A phenylalanine on one of the target's helices sat at the centre of the site, with a histidine, a tyrosine and a loop tryptophan around it. The target was a DUF4240 domain-containing protein from an unclassified Pseudofrankia, and the binder was a nanobody. Every structure and outcome here was computed, and nothing was measured.

Target sequence: MDEESWEAWVRRYGLRPAATDLGEVRDMVRAETALGWDADVELMRVGCVQLFNAGALADVLTVWGAKGANFDAHCSIDIQLLCGAGLDEVKTHLWAARAYSEEATKALEYLLECEAAGDFEDFTVERWSRAMADYYETS

Starting nanobody: EVQLVESGGGLVQTGGSLRLSCTASGSITKIDGMGWYRQVPGTQYELVAGILLFDGEKYEDSVKGRFTISRDNAKNTLYLQMNSLKPEDTGMYYCAGVFRGLREPSWGQGTQVTVSS

Modelled complex:
């Protein structure tokens, strides 16, 4: 009753869900993204952290979609969360996908602008994963 | 800090038009999105129209075809052209902005729009 949806979600799956549970994470993130302005942004953000920790290139555009769901999502879902597989790896992945994905083109352009602005100074997957774990431990 | 200042609200007859403006000032970073929300008393804010970077224009269903959002990036200004106004459009209209590096949207103080019968 007092527990928020994102808290129950984290208790059930942890921040590093088992590989067999990642389908449910993807489904939840996509379902929230589809709600647009009505999305539960905190729940959706947790899902994006879980996908970041899993580090699959196939999930990059799922996280991008969530970031674009509404204004709160754009602010709360950091651009670095696309990069669980690594910054260079994600750039290469998006570059290849540009030929057949308008969303990959948009994501790559935004990512490159953020990189040029210094948003990836000191970025490593390990540092970001630890920062997310610390954030959710204090919540 | 970014400040958003709305103008252009007022009283208008049914069928009339108003043009709202929202100008961003202060320590402005790159604008990733701007939009207009309205509040019916006792309810949550409702998106009226917005532009999010690379996502195009979005309109609430009841205003499609009547309202047009546009942006002048050189002036950091968002416009809402409201045509064919109805009494149901009456409310407080707030500008909201999404600025790169800020962790929350910025909000204006609001401008009242009143549509008389």
């Amino acid at each position: 009753m007092d527990e928020e949806s994102w808290e129950a979600w984290v208790r059930r799956y942890g921040l590093r869900p088992a590989a067999t549970d990642l389908g449910e994470v993807r489904d939840m993130v996509r379902a929230e993204t589809a709600l647009g302005w009505d999305a539960d942004v905190e729940l959706m953000r947790v899902g994006c952290v879980q996908l970041f920790n899993a580090g699959a290139l196939a999930d990059v555009l799922t996280v991008w979609g969530a970031k674009g769901a509404n204004f709160d999502a754009h602010c709360s879902i950091d651009i670095q969360l696309l990069c669980g597989a690594g910054l260079d790896e994600v750039k290469t992945h998006l570059w290849a996908a540009r030929a057949y994905s308008e969303e990959a083109t948009k994501a790559l352009e935004y990512l490159l602008e953020c990189e040029a602005a210094g948003d990836f100074e000191d970025f490593t997957v390990e540092r970001w994963s630890r920062a997310m774990a610390d954030y959710y431990e204090t919540s | 800090e970014v400040q958003l200042v709305e103008s252009g609200g007022g009283l208008v007859q049914t069928g009339g038009s108003l043009r709202l403006s929202c100008t961003a000032s202060g320590s402005i970073t790159k604008i990733d999105g701007m939009g207009w929300y309205r509040q019916v008393p006792g309810t949550q804010y409702e998106l009226v129209a917005g532009i999010l970077l690379f996502d195009g224009e979005k309109y609430e269903d009841s205003v499609k075809g009547r309202f047009t959002i546009s942006r002048d990036n050189a002036k950091n200004t968002l416009y809402l052209q409201m045509n064919s106004l109805k009494p149901e459009d009456t409310g407080m209209y707030y500008c909201a902005g999404v600025f790169r590096g800020l962790r929350e949207p910025s909000w204006g103080q609001g401008t009242q729009v009143t549509v008389s019968s």

Residues are numbered sequentially along each chain, without an antibody scheme. Initially, binder L52, A96, V98 and P105 surrounded that phenylalanine, F71. Binder D32 hydrogen-bonded to target H74 and Y110, binder K30 and R100 formed salt bridges with target E113, and framework residues Y37 and L47 lay against target W37. Each step mutated the best design so far, the incumbent.

## Step 1: R103K and P105L

The CDR3 mutations R103K and P105L improved predicted binding and were carried forward. R103 had only grazed target C75, whereas lysine formed a salt bridge with target D78. Leucine kept proline's contact with target F71 but lost C75. The new charge pair may have helped, although neither mutation was tested alone here.

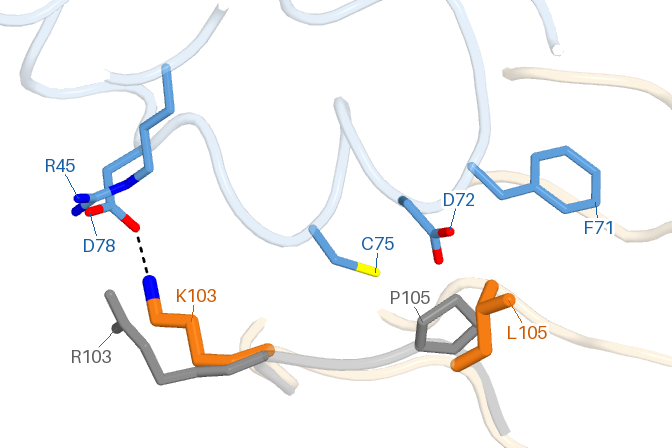
R103K and P105L, with old side chains in gray, new ones in orange, and target residues including F71, C75 and D78 in blue. In every panel, a dashed line is a polar contact in that particular model; only those that persist from model to model count as bonds in the text.

## Step 2: D32S

With D32S in CDR1, predicted affinity was far lower. Aspartate had hydrogen-bonded to target H74 and Y110, and the serine variant could not be placed reliably. A short, neutral hydroxyl probably could not replace a carboxylate linking those rings.

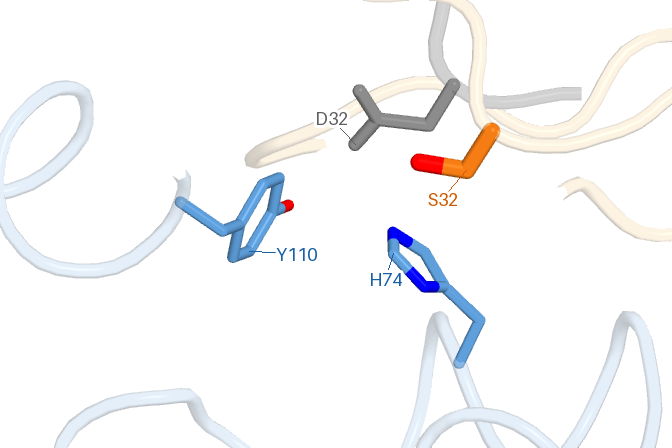
D32S beside target H74 and Y110.

## Step 3: G35Y and V98T

G35Y with V98T came out far behind in the prediction, leaving no dependable binding pose. G35 in CDR1 had brushed target F71, while V98 in CDR3 packed against F71, H74 and C75. Tyrosine may have crowded this space, or threonine made it too polar.

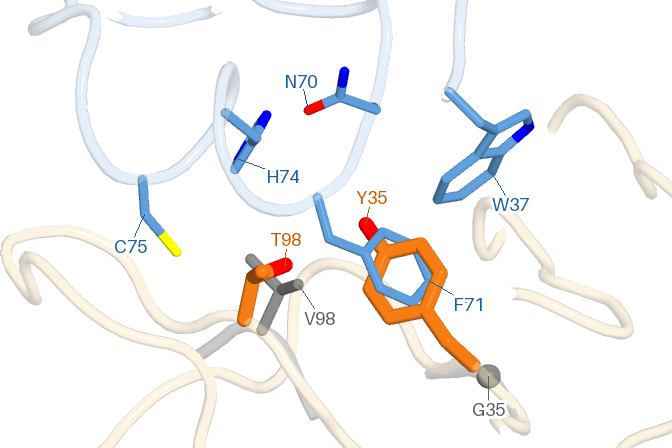
G35Y and V98T laid onto the earlier pose, near target F71, H74 and C75.

## Step 4: G56N and L105I

A variant carrying G56N and L105I outperformed the incumbent in silico and replaced it. Position 56 in CDR2 made no lasting target contact in either form, and isoleucine met target F71 as leucine had. Binder F54 lost its packing on target Y110. These contacts did not explain the gain.

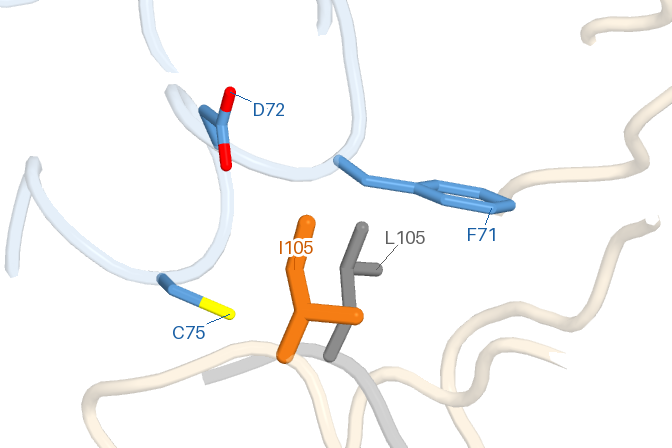
L105I beside target F71, D72 and C75.

## Step 5: L52F and F54G

Together, L52F and F54G in CDR2 were predicted to weaken binding. F52 retained leucine's contacts with target G68, N70, F71 and H74. Glycine gave up F54's packing on target W64, K106 and E109, although binder L53 reached W64. Either the added bulk or the missing ring could have been responsible.

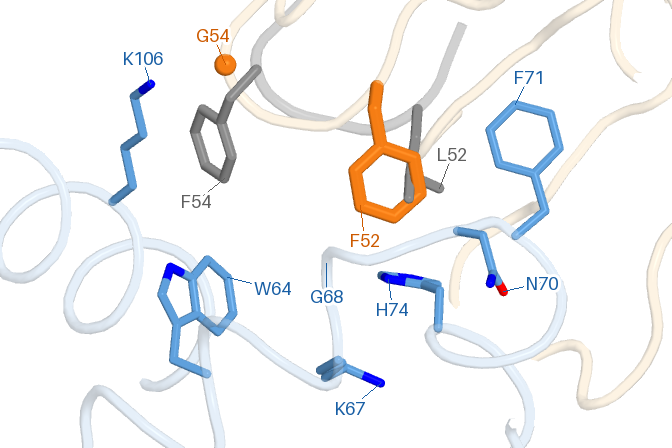
L52F and F54G near target W64, F71, H74 and K106.

## Step 6: D32R and F54R

Predicted binding was sharply reduced by D32R and F54R. No trustworthy pose emerged, so the new contacts were unknown. Reversing the charge at 32 probably disrupted the bonds to target H74 and Y110, and R54 may have been unwelcome near target K106.

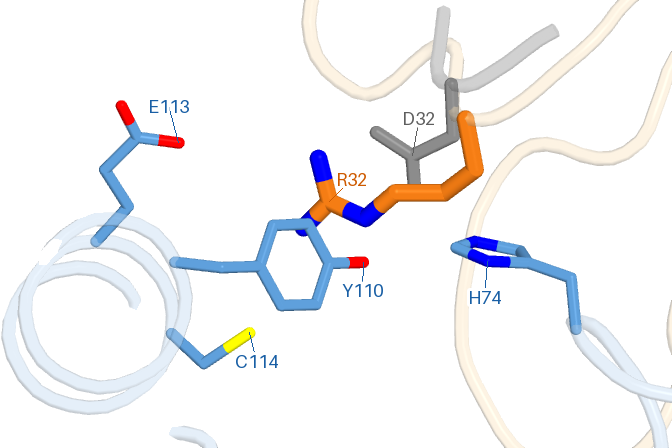
D32R laid onto the earlier pose, near target H74, Y110 and E113.

## Step 7: D32Y

D32Y underperformed heavily in silico, again without a reliable pose. Although target H74 and Y110 are aromatic, another ring apparently suited them less than aspartate's compact hydrogen-bond acceptor.

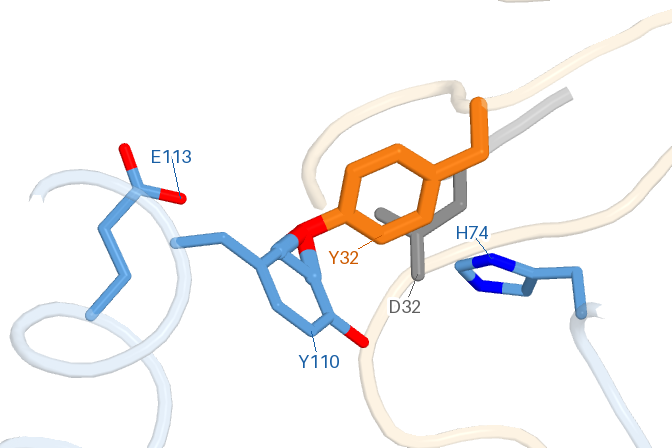
D32Y beside target H74, Y110 and E113.

## Step 8: G50D

G50D in CDR2 came out ahead in the prediction and was kept. Glycine had scarcely reached target F71, while aspartate packed against it and target W37, also hydrogen-bonding to the tryptophan. Binder L53 gained target W64, and binder K58 bonded to the backbone of target A69, although binder Y37 lost contact with F71. Filling unused space plausibly helped CDR2 settle.

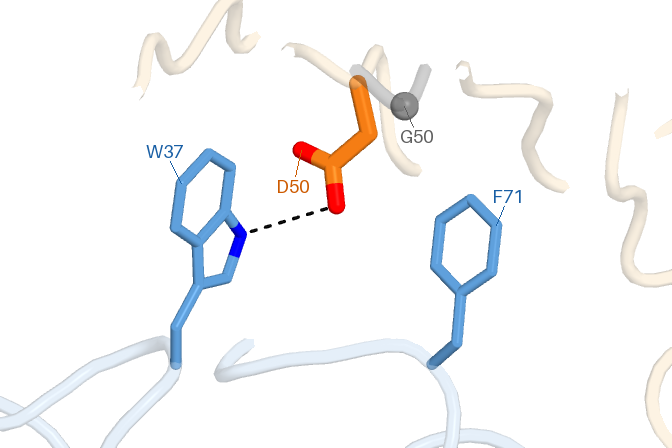
G50D beside target W37 and F71.

## Step 9: I51W, F54G and Y59I

Predicted affinity was higher with I51W, F54G and Y59I, and this CDR2 variant became the incumbent. Position 51 still only skimmed target F71, glycine shed F54's contacts, and position 59 lost a faint touch on target W37. Binder A96 and I105 gained packing on target F71 and D72 respectively, while binder D50 lost its hydrogen bond and packing with W37. No single mutation could be credited, but both that bond and the F54 ring appeared dispensable here.

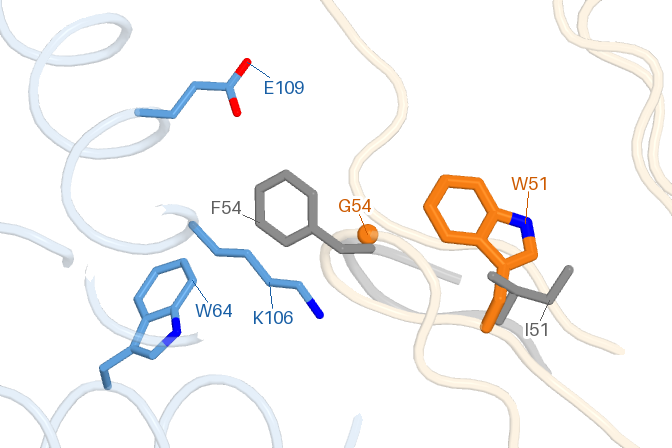
I51W and F54G, shown with target W64, K106 and E109.

## Step 10: D32Q and R100I

D32Q and R100I were predicted to weaken binding greatly. Glutamine still lay against target H74 and Y110, but without hydrogen bonds. In CDR3, isoleucine packed on target Y110, E113 and C114, forfeiting arginine's hydrogen bond to Y110 and salt bridge with E113. Packing alone seemed a poor substitute for polar pairing.

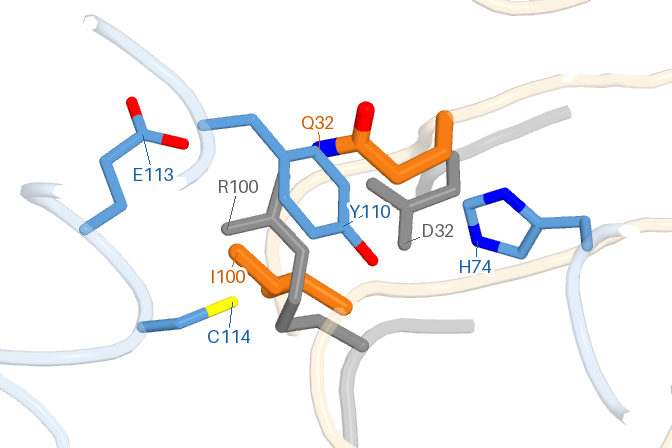
D32Q and R100I near target H74, Y110, E113 and C114.

## Step 11: M34N, D50S and D55R

The combination of M34N, D50S and D55R fell far behind in the prediction. Position 34 in CDR1 stayed marginal to target F71, and serine lost most of D50's contact with that ring. In CDR2, D55 had grazed target K106, whereas arginine bonded to the backbone of target G65 and G68. Binder R100 gained a salt bridge with target D119, but binder L53 and K58 lost contacts, suggesting an unfavorable shift in pose.

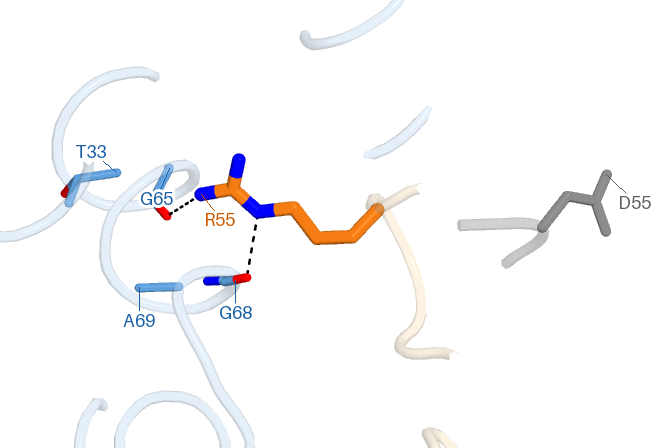
D55R near target G65, G68 and A69, with the old binder laid onto the new pose.

## Step 12: L52F and L53G

Pairing L52F with L53G left predicted affinity much lower. F52 touched the same residues as leucine, but glycine abandoned L53's packing on target W64, H74 and Y110, and binder K58 lost its bond to target A69. Uncovering those rings probably contributed.

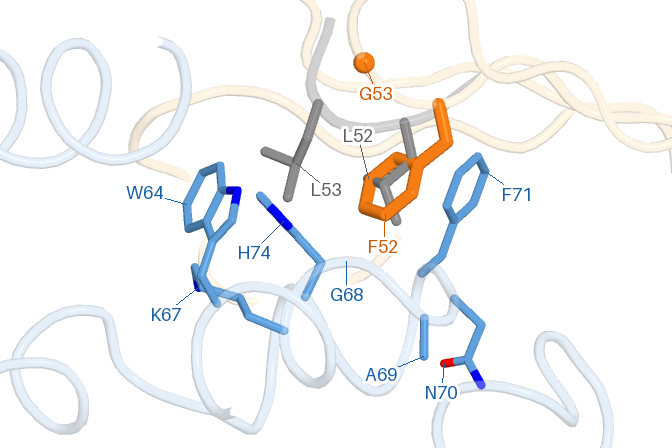
L52F and L53G near target W64, A69, F71 and H74.

## Step 13: K103R

The reversion K103R left predicted binding essentially unchanged, so lysine stayed. Both residues formed a salt bridge with target D78, suggesting that either positive side chain served in this background.

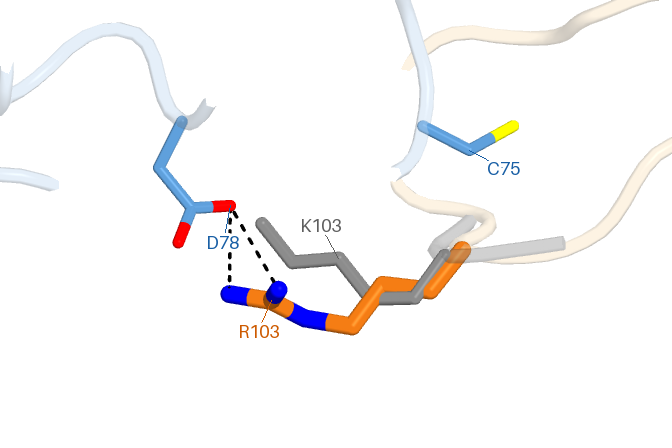
K103R beside target C75 and D78.

## Step 14: D50E, L52W and A96V

With D50E, L52W and A96V, the design underperformed by a wide margin in silico. All three positions still met target F71. Glutamate added target W37, while tryptophan exchanged target N70 for W64 and hydrogen-bonded to H74, which binder L53 no longer reached. The larger side chains may have overfilled the space around F71.

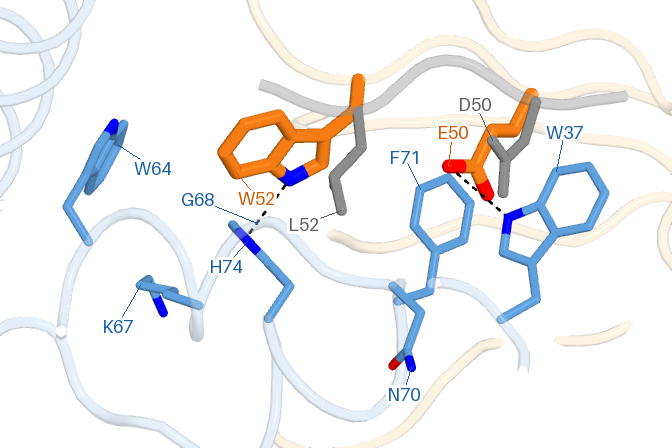
D50E and L52W near target W37, W64, F71 and H74.

## Step 15: D32L and V98T

D32L and V98T greatly reduced predicted binding. Leucine, similar to aspartate in shape but nonpolar, lost the hydrogen bonds and hardly reached target H74 and Y110. Threonine kept target F71 but lost H74. The result fitted a need for aspartate at 32, though V98T may have added to the cost.

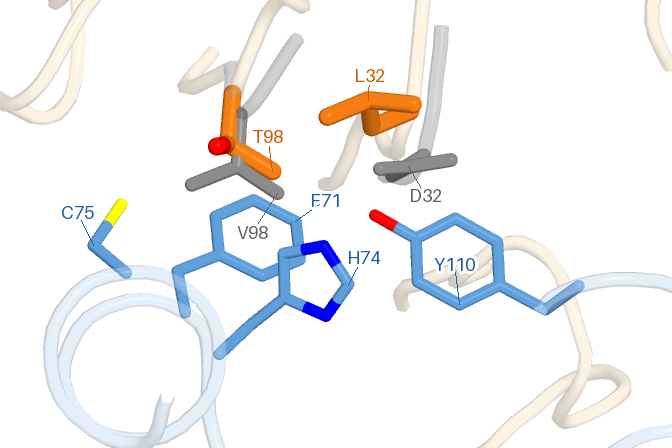
D32L and V98T near target F71, H74 and Y110.

## Step 16: D50G and L52F

D50G with L52F came out far behind in the prediction. Glycine lost D50's packing on target F71, and F52 gained no new partners. Binder L53 and K58 lost target H74 and A69 respectively. This partly reversed step 8, although extra bulk at 52 may also have mattered.

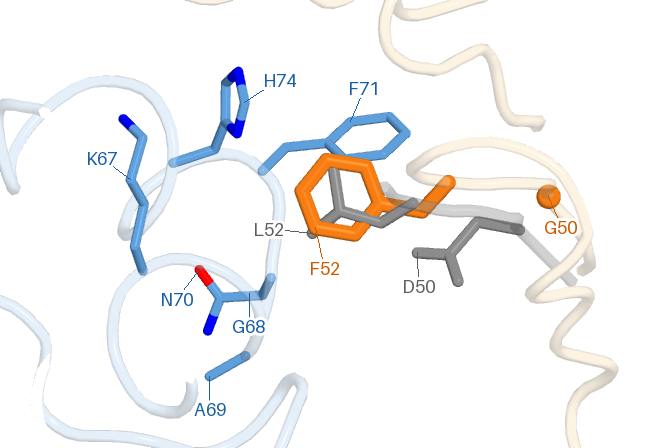
D50G and L52F near target A69, F71 and H74.

## What the predictions favored

The best design was the incumbent from step 9, carrying G50D, I51W, F54G, G56N, Y59I, R103K and P105I. Its predicted affinity was far higher than the starting nanobody's, and its interface was modelled with confidence.

Final nanobody: EVQLVESGGGLVQTGGSLRLSCTASGSITKIDGMGWYRQVPGTQYELVADWLLGDNEKIEDSVKGRFTISRDNAKNTLYLQMNSLKPEDTGMYYCAGVFRGLKEISWGQGTQVTVSS

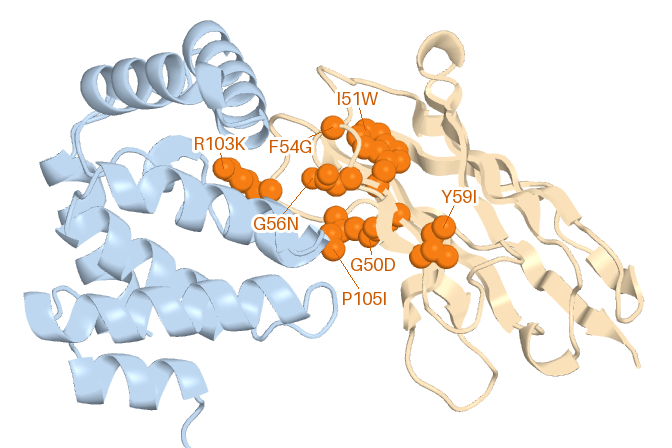
The final complex, with the target in pale blue, the binder in pale orange and side chains that differ from the start as orange spheres.

The predictions favored enclosing target F71 with binder Y37, D50, L52, A96, V98 and I105, mostly nonpolar side chains of modest size. Aspartate at 50 was the only improvement isolated by a single mutation. Beside this cluster, the clearest preference was for binder D32, hydrogen-bonded to target H74 and Y110, since every variant replacing it fell far behind.

The favored design also covered target W64, H74 and Y110 with binder L53 and reached the backbone of target A69 with binder K58. Positive binder residues met the target's acids: K30 and R100 at E113, and lysine or arginine at 103 facing D78. A ring at binder position 54 appeared optional.

The predictions argued against replacing binder D32 or shrinking D50. On evidence from combined mutations only, they also discouraged aromatic bulk at 35 or 52, glycine at 53, threonine at 98 and isoleucine in place of R100.